This worked example follows a minibinder, a small helical protein of 76 residues, through successive changes against a NIPSNAP domain-containing protein from Acidimicrobiia. The structures and the verdicts alike were computed, with each complex judged by its predicted shape and interface scores, and nothing was measured.

Target sequence: MSHLYEFRDYHFNGDFDAYKEWWKEGLAVLGARMDVLGVWFDCGIPARISGADPMPLPHGSANVTWVIRWDDLAQRDQTWEALQDNEEWIACAERHPGFEGYQHMSVRFLEQL

Starting design: NSSELYKKVIDEFKKLVKDNKDLPQEEFKAKAKKILEKFLKKAEEIGDEKLARKLKVAYKFFIYFGRVEAYDFLVQ

Modelled complex:
Amino acid sequence: MSHLYEFRDYHFNGDFDAYKEWWKEGLAVLGARMDVLGVWFDCGIPARISGADPMPLPHGSANVTWVIRWDDLAQRDQTWEALQDNEEWIACAERHPGFEGYQHMSVRFLEQL
Amino acid sequence: NSSELYKKVIDEFKKLVKDNKDLPQEEFKAKAKKILEKFLKKAEEIGDEKLARKLKVAYKFFIYFGRVEAYDFLVQ
């Protein structure tokens, strides 16, 4: 069975410790509804880039990456749409440490070899 | 009803992005806030607290991601 993989890359420059703590709740709420393969945070080792940076930012490359596996785009869209009405998710989003911390967000839709 | 109001808000936010891609951020935020306030008032008029919370959350995502595609990620 072929799957769709959604790679979400963010650069968050707000309170990073609070953001990591929030992600414990966010992962629990999101993971109950979608197949989250992992969430990864910058560990302080400088990025190594060869060639042009395709998304130059004042603060460098993404410092949070998370990945979701889907059956297809329709499942992905329906699941995200349903989250808009989900009270657990709405409450979780309200506790987020500050949306103003997001400097960049990108989403890629990939297939597995 | 509440579902139709939410869709109208999302459509107005999408139109704002489409029509104002080069607008300075503070001016963009001000226009988006007017849309939010209009629909929060409507949510209050019908007593729909859940809709009001949804609109506030959607506004936060729209302000910080909406010009690129954040709304498509969060509402689609």

In the starting pose, most of the contact came from the binder's third helix. Its Phe61, Phe65, Tyr64 and Lys60 all packed against target Phe99, with Phe65 also reaching target Tyr102 and Met105 and Tyr64 touching target Glu100. Nearby, binder Val57 met target Ala93. Further along the same helix lay a charged patch, where binder Arg53 formed a salt bridge with target Glu94, binder Lys54 formed one with target Asp85, and binder Lys50 hydrogen-bonded to the backbone of Asp85. Helix 1 contributed Tyr6, hydrogen-bonded to target Gln84. The C-terminal loop added Phe73, against target Met105 and Val107, and Val75, against target Gln84. This design was the first baseline.

**Mutant 1: R53M/Y64K/Q76R**

Two of these changes fell on helix 3 and the third on the last residue of the chain. Together they were predicted to destabilize the complex. In the baseline, binder Arg53 bridged to target Glu94 and lay against target Ile90, Tyr64 packed against target Phe99 and Glu100, and Gln76 had no steady contact. None of the three new side chains could be placed with confidence. Methionine cannot replace arginine's charge, and lysine lacks tyrosine's aromatic ring, so lost pairing and packing may both have contributed, though the changes were not separated. The baseline stayed as it was.

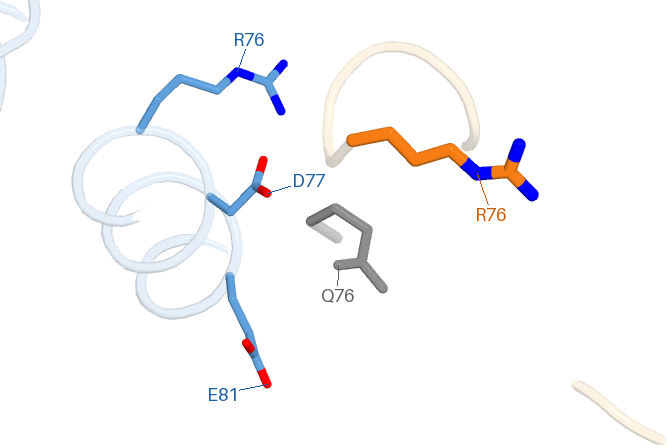
The changed residue Q76R in close-up, with the old side chain in gray, the new one in orange and target residues Arg76, Asp77 and Glu81 in blue. These views use one predicted model apiece and draw its polar contacts as dashes; some don't hold up in repeat predictions, and the text doesn't count them.

**Mutant 2: E69D**

This single change, near the end of helix 3, shortened an acidic side chain by one carbon. It was predicted to stabilize the complex, and it was carried forward into the baseline. Neither the old glutamate nor the new aspartate made a steady contact with the target. What did change was the pose as a whole, which shifted so that binder Phe61 now packed against target Trp89. The contacts at position 69 itself do not explain the gain.

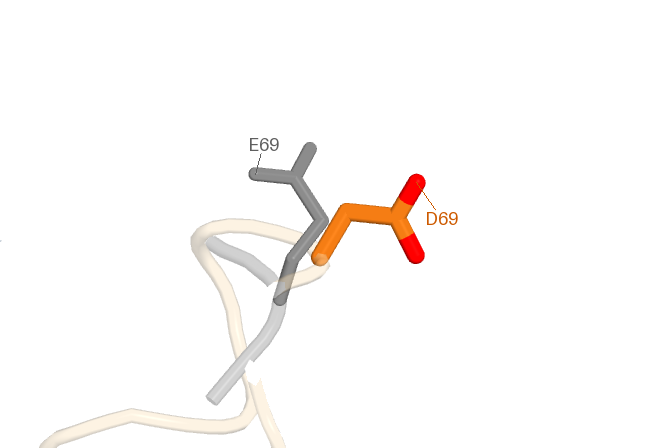
A close-up of E69D, where no target residue lies close enough to be drawn.

**Mutant 3: S3K/L5I/D72A**

Two changes in helix 1 were joined here by one in the C-terminal loop. The set was predicted to stabilize the complex, and all three changes entered the baseline. Binder residues 3 and 5 had no steady contact before or after. Binder Asp72 had formed salt bridges with target Arg8 and Arg76 while sitting near the like-charged Glu6, and it had packed against target Trp80. Ala72 kept the Trp80 contact and added a backbone-to-backbone hydrogen bond with target Glu81. Binder Asp69 now bridged to Arg8 and Arg76, with Glu6 close by, while binder Lys50 lost a salt bridge with target Glu87. Perhaps the loss of one acid was tolerable because another took over its partners, but the three changes were never tested apart.

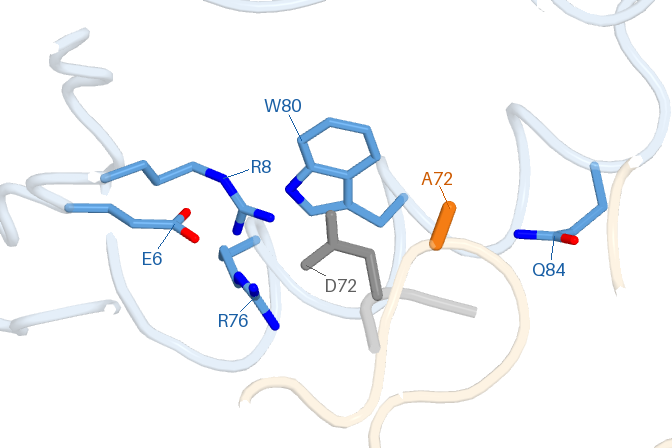
A close-up of D72A, with target residues Glu6, Arg8, Arg76, Trp80 and Gln84.

**Mutant 4: K60R/A72I**

The first change lay in the middle of helix 3 and the second in the C-terminal loop. The pair was predicted to destabilize the complex by a large margin, and the baseline was kept. Binder Lys60 had packed against target Phe99, while Ala72 had touched target Trp80 and shared its backbone hydrogen bond with target Glu81. Neither replacement settled into a position the model was sure of. Both new side chains are bulkier than the old ones, so crowding is one possible reading, but this mutant cannot show which change mattered.

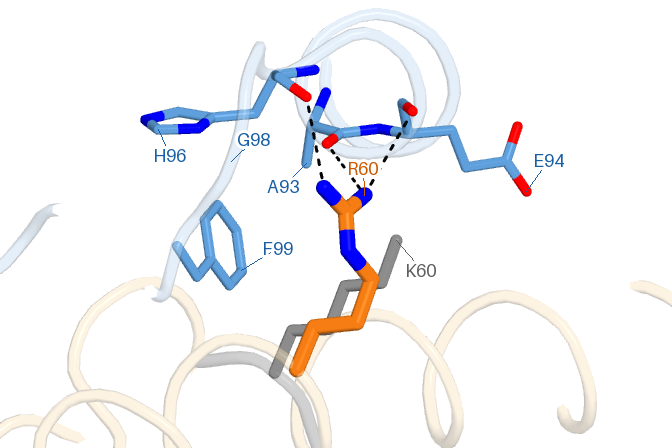
A close-up of K60R, with target residues Ala93, Glu94, His96, Gly98 and Phe99.

**Mutant 5: F61I**

This change replaced an aromatic residue of helix 3 with a branched aliphatic one. It was predicted to destabilize the complex, so the baseline did not move. Binder Phe61 had packed against target Trp89, Ala93 and Phe99, and Ile61 kept only Phe99. Some contacts appeared elsewhere, as binder Tyr6 regained target Gln84 and Val57 reached target Glu94, but Lys50 lost its hydrogen bond to the backbone of target Asp85 and Arg53 left target Ile90. The smaller side chain probably could not span the same stretch of surface.

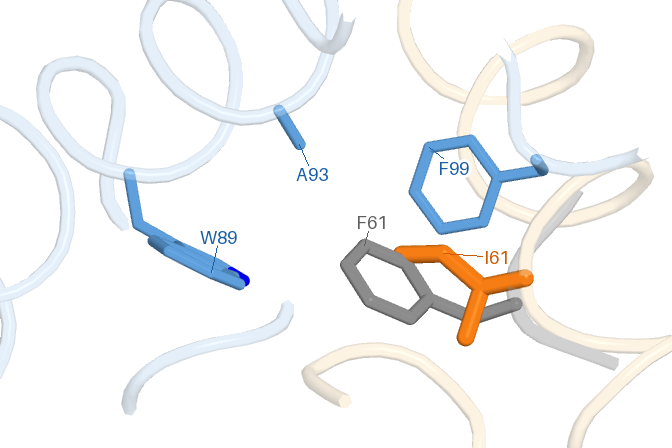
A close-up of F61I, with target residues Trp89, Ala93 and Phe99.

**Mutant 6: L74G**

Here a leucine in the C-terminal loop lost its whole side chain. The change was predicted to leave the stability of the complex about the same, and it was not adopted. Binder Leu74 had only grazed target Gln84, and Gly74 only grazed target Asp77 and Glu81. A side chain that contributed so little contact probably had little to lose.

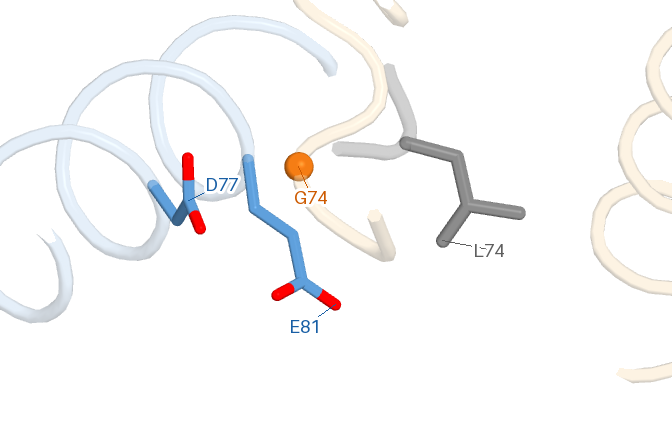
A close-up of L74G, with target residues Asp77 and Glu81.

**Mutant 7: K60R**

This change on helix 3 was now made alone. It was predicted to destabilize the complex by a large margin, and the baseline was retained. Binder Arg60 still packed against target Phe99 and even gained a hydrogen bond to the backbone of target Glu94. The pose shifted, however, and contacts were lost around it: binder Phe61 with target Trp89, Tyr64 with target Tyr102, and Phe65 with target Tyr10. The larger arginine may have fitted only at the expense of its aromatic neighbors.

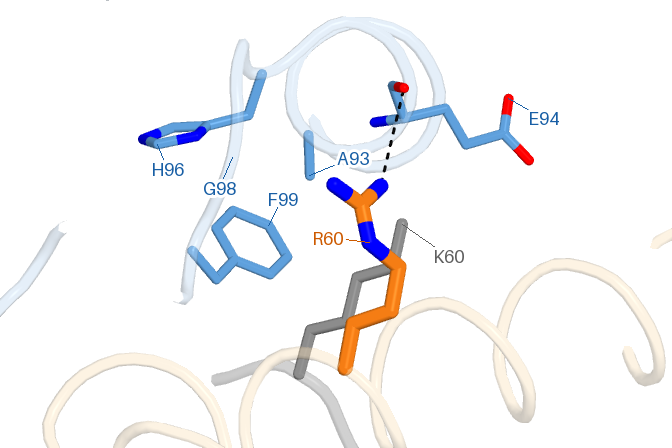
A close-up of K60R made alone, with target residues Ala93, Glu94, His96, Gly98 and Phe99.

**Mutant 8: Q25L/K33E/L74G**

Two changes in helix 2 accompanied the loop glycine. The combination was predicted to leave the complex about as stable as before, and none of it was kept. Binder positions 25 and 33 had no steady contact with the target in either version, and Gly74 made only slight contact with target Trp80, Glu81 and Gln84. With so little of the interface altered, a flat result is unsurprising.

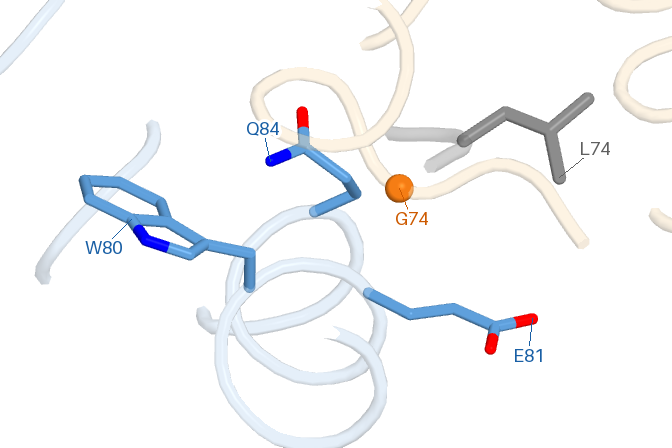
A close-up of L74G in this mutant, with target residues Trp80, Glu81 and Gln84.

**Mutant 9: R53K/D69S**

Both changes were on helix 3, one keeping a positive charge and the other removing a negative one. The pair was predicted to destabilize the complex strongly, and the baseline stood. Binder Arg53 had bridged to target Glu87 and Glu94 and packed against target Ile90, while Asp69 had bridged to target Arg8 and Arg76 despite nearby Glu6. Neither new side chain was placed reliably. Serine has no charge to offer the two arginines, which may be part of the answer, but the share owed to R53K is unknown.

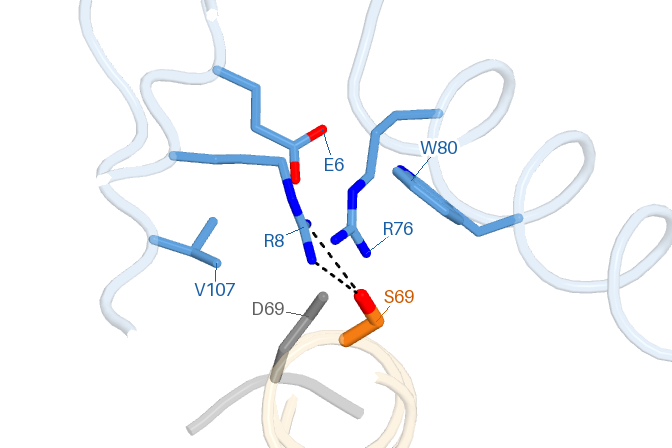
A close-up of D69S, with target residues Glu6, Arg8, Arg76, Trp80 and Val107.

**Mutant 10: Y6L/D11N/L74G**

Two helix 1 changes were combined with the loop glycine. This mutant was predicted to stabilize the complex, and all three changes joined the baseline. Binder Tyr6 had hydrogen-bonded to target Gln84, whereas Leu6 packed against Gln84 and Asp85. Position 11 had no steady contact either way, and position 74 still only grazed Gln84. Elsewhere, binder Lys3 met target Asp85, Ile10 met Gln84 and Lys50 met Glu87, while Arg53 lost Glu87 and Ile90 and Lys50 lost its hydrogen bond to the backbone of Asp85. L74G had been neutral alone in an earlier baseline, so the gain more likely lay with Y6L, D11N or both, perhaps through the new nonpolar packing of helix 1.

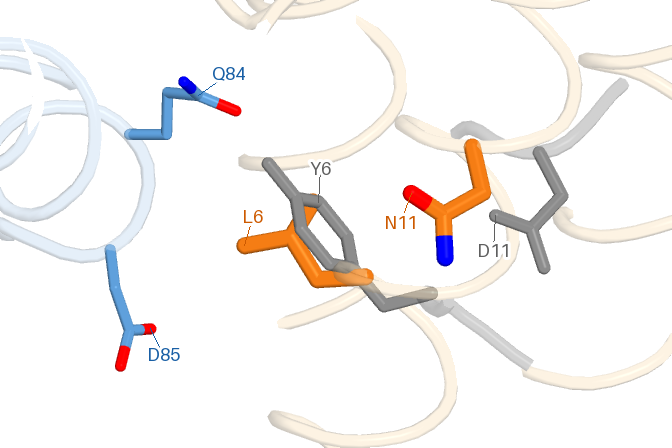
A close-up of Y6L and D11N, with target residues Gln84 and Asp85.

**Mutant 11: K50E/F61Q**

These helix 3 changes reversed a charge and replaced an aromatic ring with a polar side chain. Together they were predicted to leave stability about the same, and the baseline was unchanged. Binder Lys50 had packed against and bridged to target Glu87, and Glu50 instead sat near that residue with the same charge. Binder Phe61 had covered target Trp89, Ala93 and Phe99; Gln61 kept Phe99 and hydrogen-bonded to Gln84 and Trp89. Binder Arg53 picked up the bridge to Glu87 and packed against Ile90 and Glu94, though Lys3, Leu6 and Val57 each lost a contact. The new polar and charged contacts may have offset the losses.

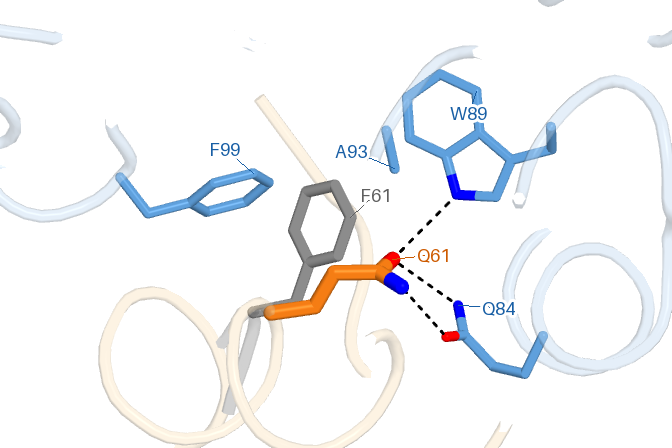
A close-up of F61Q, with target residues Gln84, Trp89, Ala93 and Phe99.

**Mutant 12: R53Q/F65L/F73L**

Two changes lay on helix 3 and one in the C-terminal loop. The mutant was predicted to destabilize the complex by a large margin, and it was set aside. Binder Arg53 lost its salt bridge with target Glu94, though Gln53 still packed there. Leu65 held target Tyr102 and Met105 and touched Phe99, but gave up Tyr10. Leu73 left Gln84 and only brushed target Arg76 and Asp77. Contacts made by binder Leu6, Phe61 and Tyr64 also thinned. Loss of charge and of aromatic surface may both have counted, and the three changes cannot be ranked.

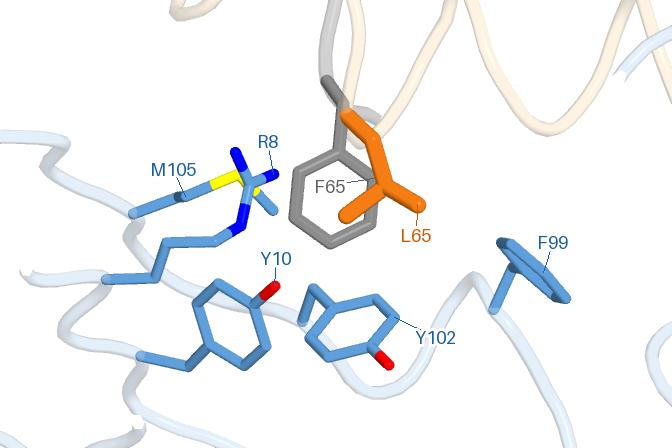
A close-up of F65L, with target residues Arg8, Tyr10, Phe99, Tyr102 and Met105.

**Mutant 13: K54M/F61L/V68A**

All three changes were on helix 3. They were predicted to destabilize the complex greatly, and the baseline held. Binder Lys54 had bridged to target Asp85, and Met54 packed against Glu87 and Ile90 instead. Leu61 kept every target contact of Phe61 and added Ile90, whereas Ala68 lost the contact of Val68 with target Met105. The pose shifted, and binder Lys3, Leu6 and Lys50 each lost a partner. The missing charge at 54 and the smaller side chain at 68 are plausible causes, but they were not tested separately.

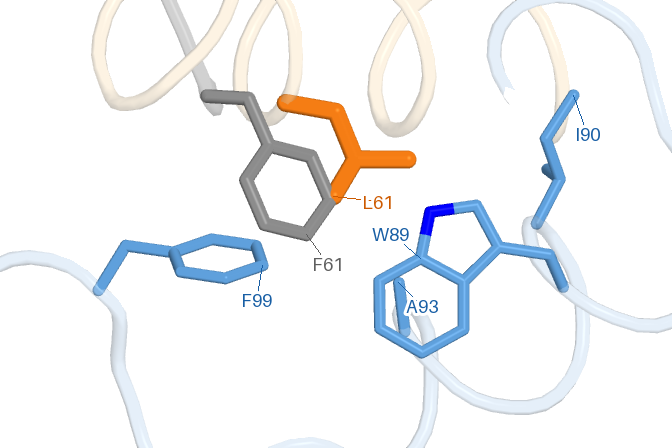
A close-up of F61L, with target residues Trp89, Ile90, Ala93 and Phe99.

**Mutant 14: A32L/K60L/V68P**

One change was in helix 2 and two were in helix 3. The set was predicted to destabilize the complex by a large margin, leaving the baseline in place. Binder Ala32 had no steady contact, Lys60 had packed against target Phe99, and Val68 had packed against target Met105. The model was unsure where any of the replacements belonged. Proline generally disrupts a helix, so V68P is a likely contributor, without excluding the others.

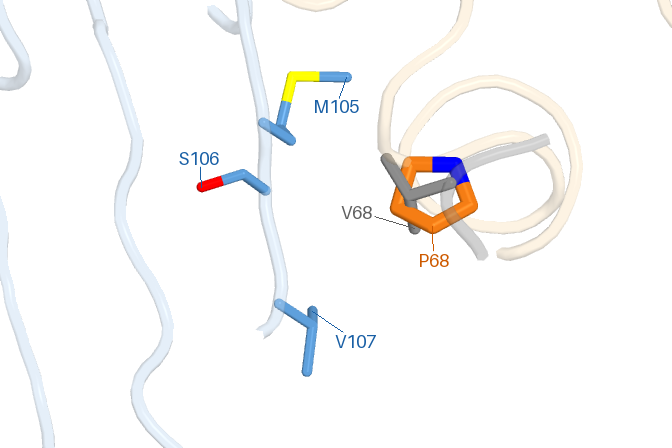
A close-up of V68P, laid onto the earlier design's pose, with target residues Met105, Ser106 and Val107.

**Mutant 15: A70G/V75G**

Both changes put glycine into the C-terminal loop. They were predicted to stabilize the complex and were carried forward. Neither Ala70 nor Val75 had a steady target contact in the baseline, and Gly75 only skimmed target Leu30, Trp80 and Trp89. The clearer gains lay beside them: binder Tyr71 hydrogen-bonded to target Asp77, and Gln76 packed against target Trp23 while its backbone hydrogen-bonded to Tyr102. Binder Lys3 and Val57 each lost a contact. Glycine's flexibility may have let the chain end settle, though either change could be responsible.

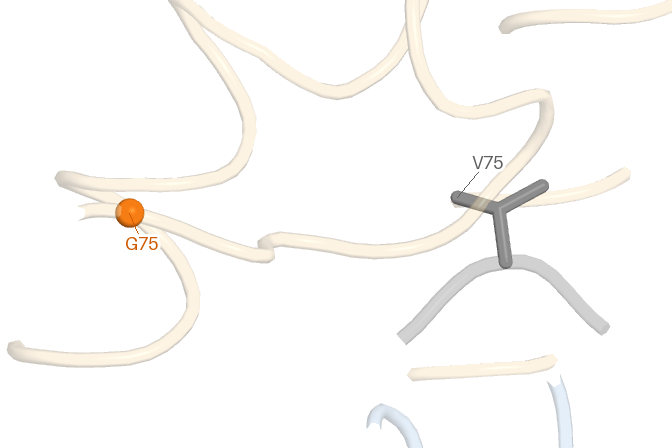
A close-up of V75G, with the old binder laid onto the new pose and no target residue close enough to be drawn.

**Mutant 16: K14V/Y71H**

One change was in helix 1 and the other in the C-terminal loop. The pair was predicted to stabilize the complex, and both changes were kept. Binder Lys14 had bridged to target Glu81, and Val14 made no steady contact. Tyr71 had hydrogen-bonded to and packed against target Asp77; His71 did the same with Glu81, and its backbone hydrogen-bonded to Gln84. Binder Lys54 also hydrogen-bonded to the backbone of Asp85, and Tyr64 reached Met105, while Val68 lost Met105 and Phe73 lost Gln84. The polar histidine may have made up for the lost salt bridge at Glu81, but the two changes were not separated.

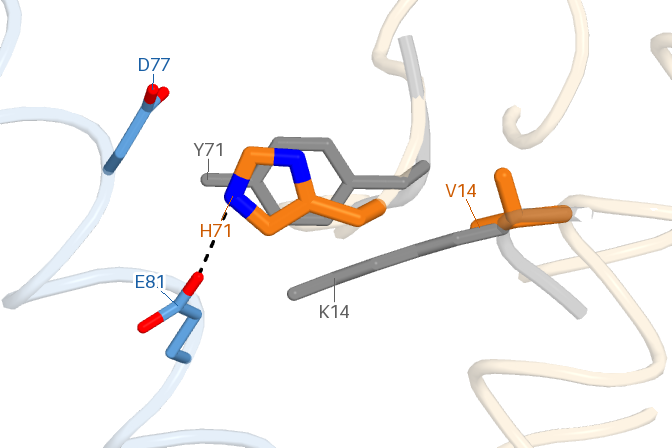
A close-up of Y71H and K14V, with target residues Asp77 and Glu81.

**The final design and its lessons**

Mutant 16 was the best design overall, combining the changes of mutants 2, 3, 10, 15 and 16. It was predicted to stabilize the complex far more than the starting design.

Final design: NSKEILKKVINEFVKLVKDNKDLPQEEFKAKAKKILEKFLKKAEEIGDEKLARKLKVAYKFFIYFGRVDGHAFGGQ

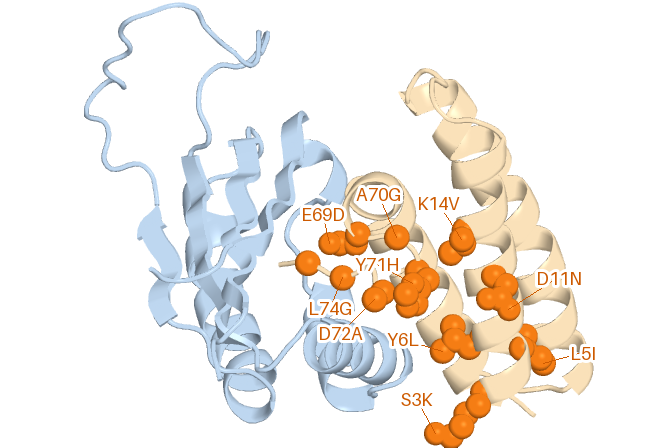
The whole final complex, with the target in pale blue, the binder in pale orange and the side chains that differ from the start as orange spheres.

The predictions favor a binder whose third helix lays a nonpolar, largely aromatic face over target Trp89, Ala93, Phe99, Tyr102 and Met105. Phe61, Tyr64 and Phe65 carry it, with Val57 and Val68 at its edges. At 61, isoleucine alone was unfavorable; glutamine was tolerated alongside K50E, and leucine was tested only within a poor combination. Position 60 gives the firmest warning: lysine is favored, and arginine was strongly unfavorable even by itself. Leucine there appeared only in a poor combination.

Around that face, the predictions favor charges opposite to the target's. Arg53 pairs with Glu94, Lys54 with Asp85, and Asp69 with Arg8 and Arg76. Every replacement of Arg53 or Lys54, and the serine at 69, came in a poor combination, so keeping these residues is prudent rather than proven. Lys50 pairs with Glu87, yet its reversal in company with F61Q cost little.

Leucine at position 6 suits the area near Gln84 and Asp85, though its benefit was not isolated. In the C-terminal loop, small residues at 70, 72, 74 and 75 accompany a chain end that fits closely in the final pose, where Gln76 lies among target Trp22, Trp23, Trp66 and Trp89. Glycine at 74 was neutral by itself, and the value of the others remains tied to their partners. What the predictions advise against most clearly is arginine at 60 and a shortened, branched side chain at 61; proline within helix 3 is also best avoided, on general grounds as much as on its one poor combination.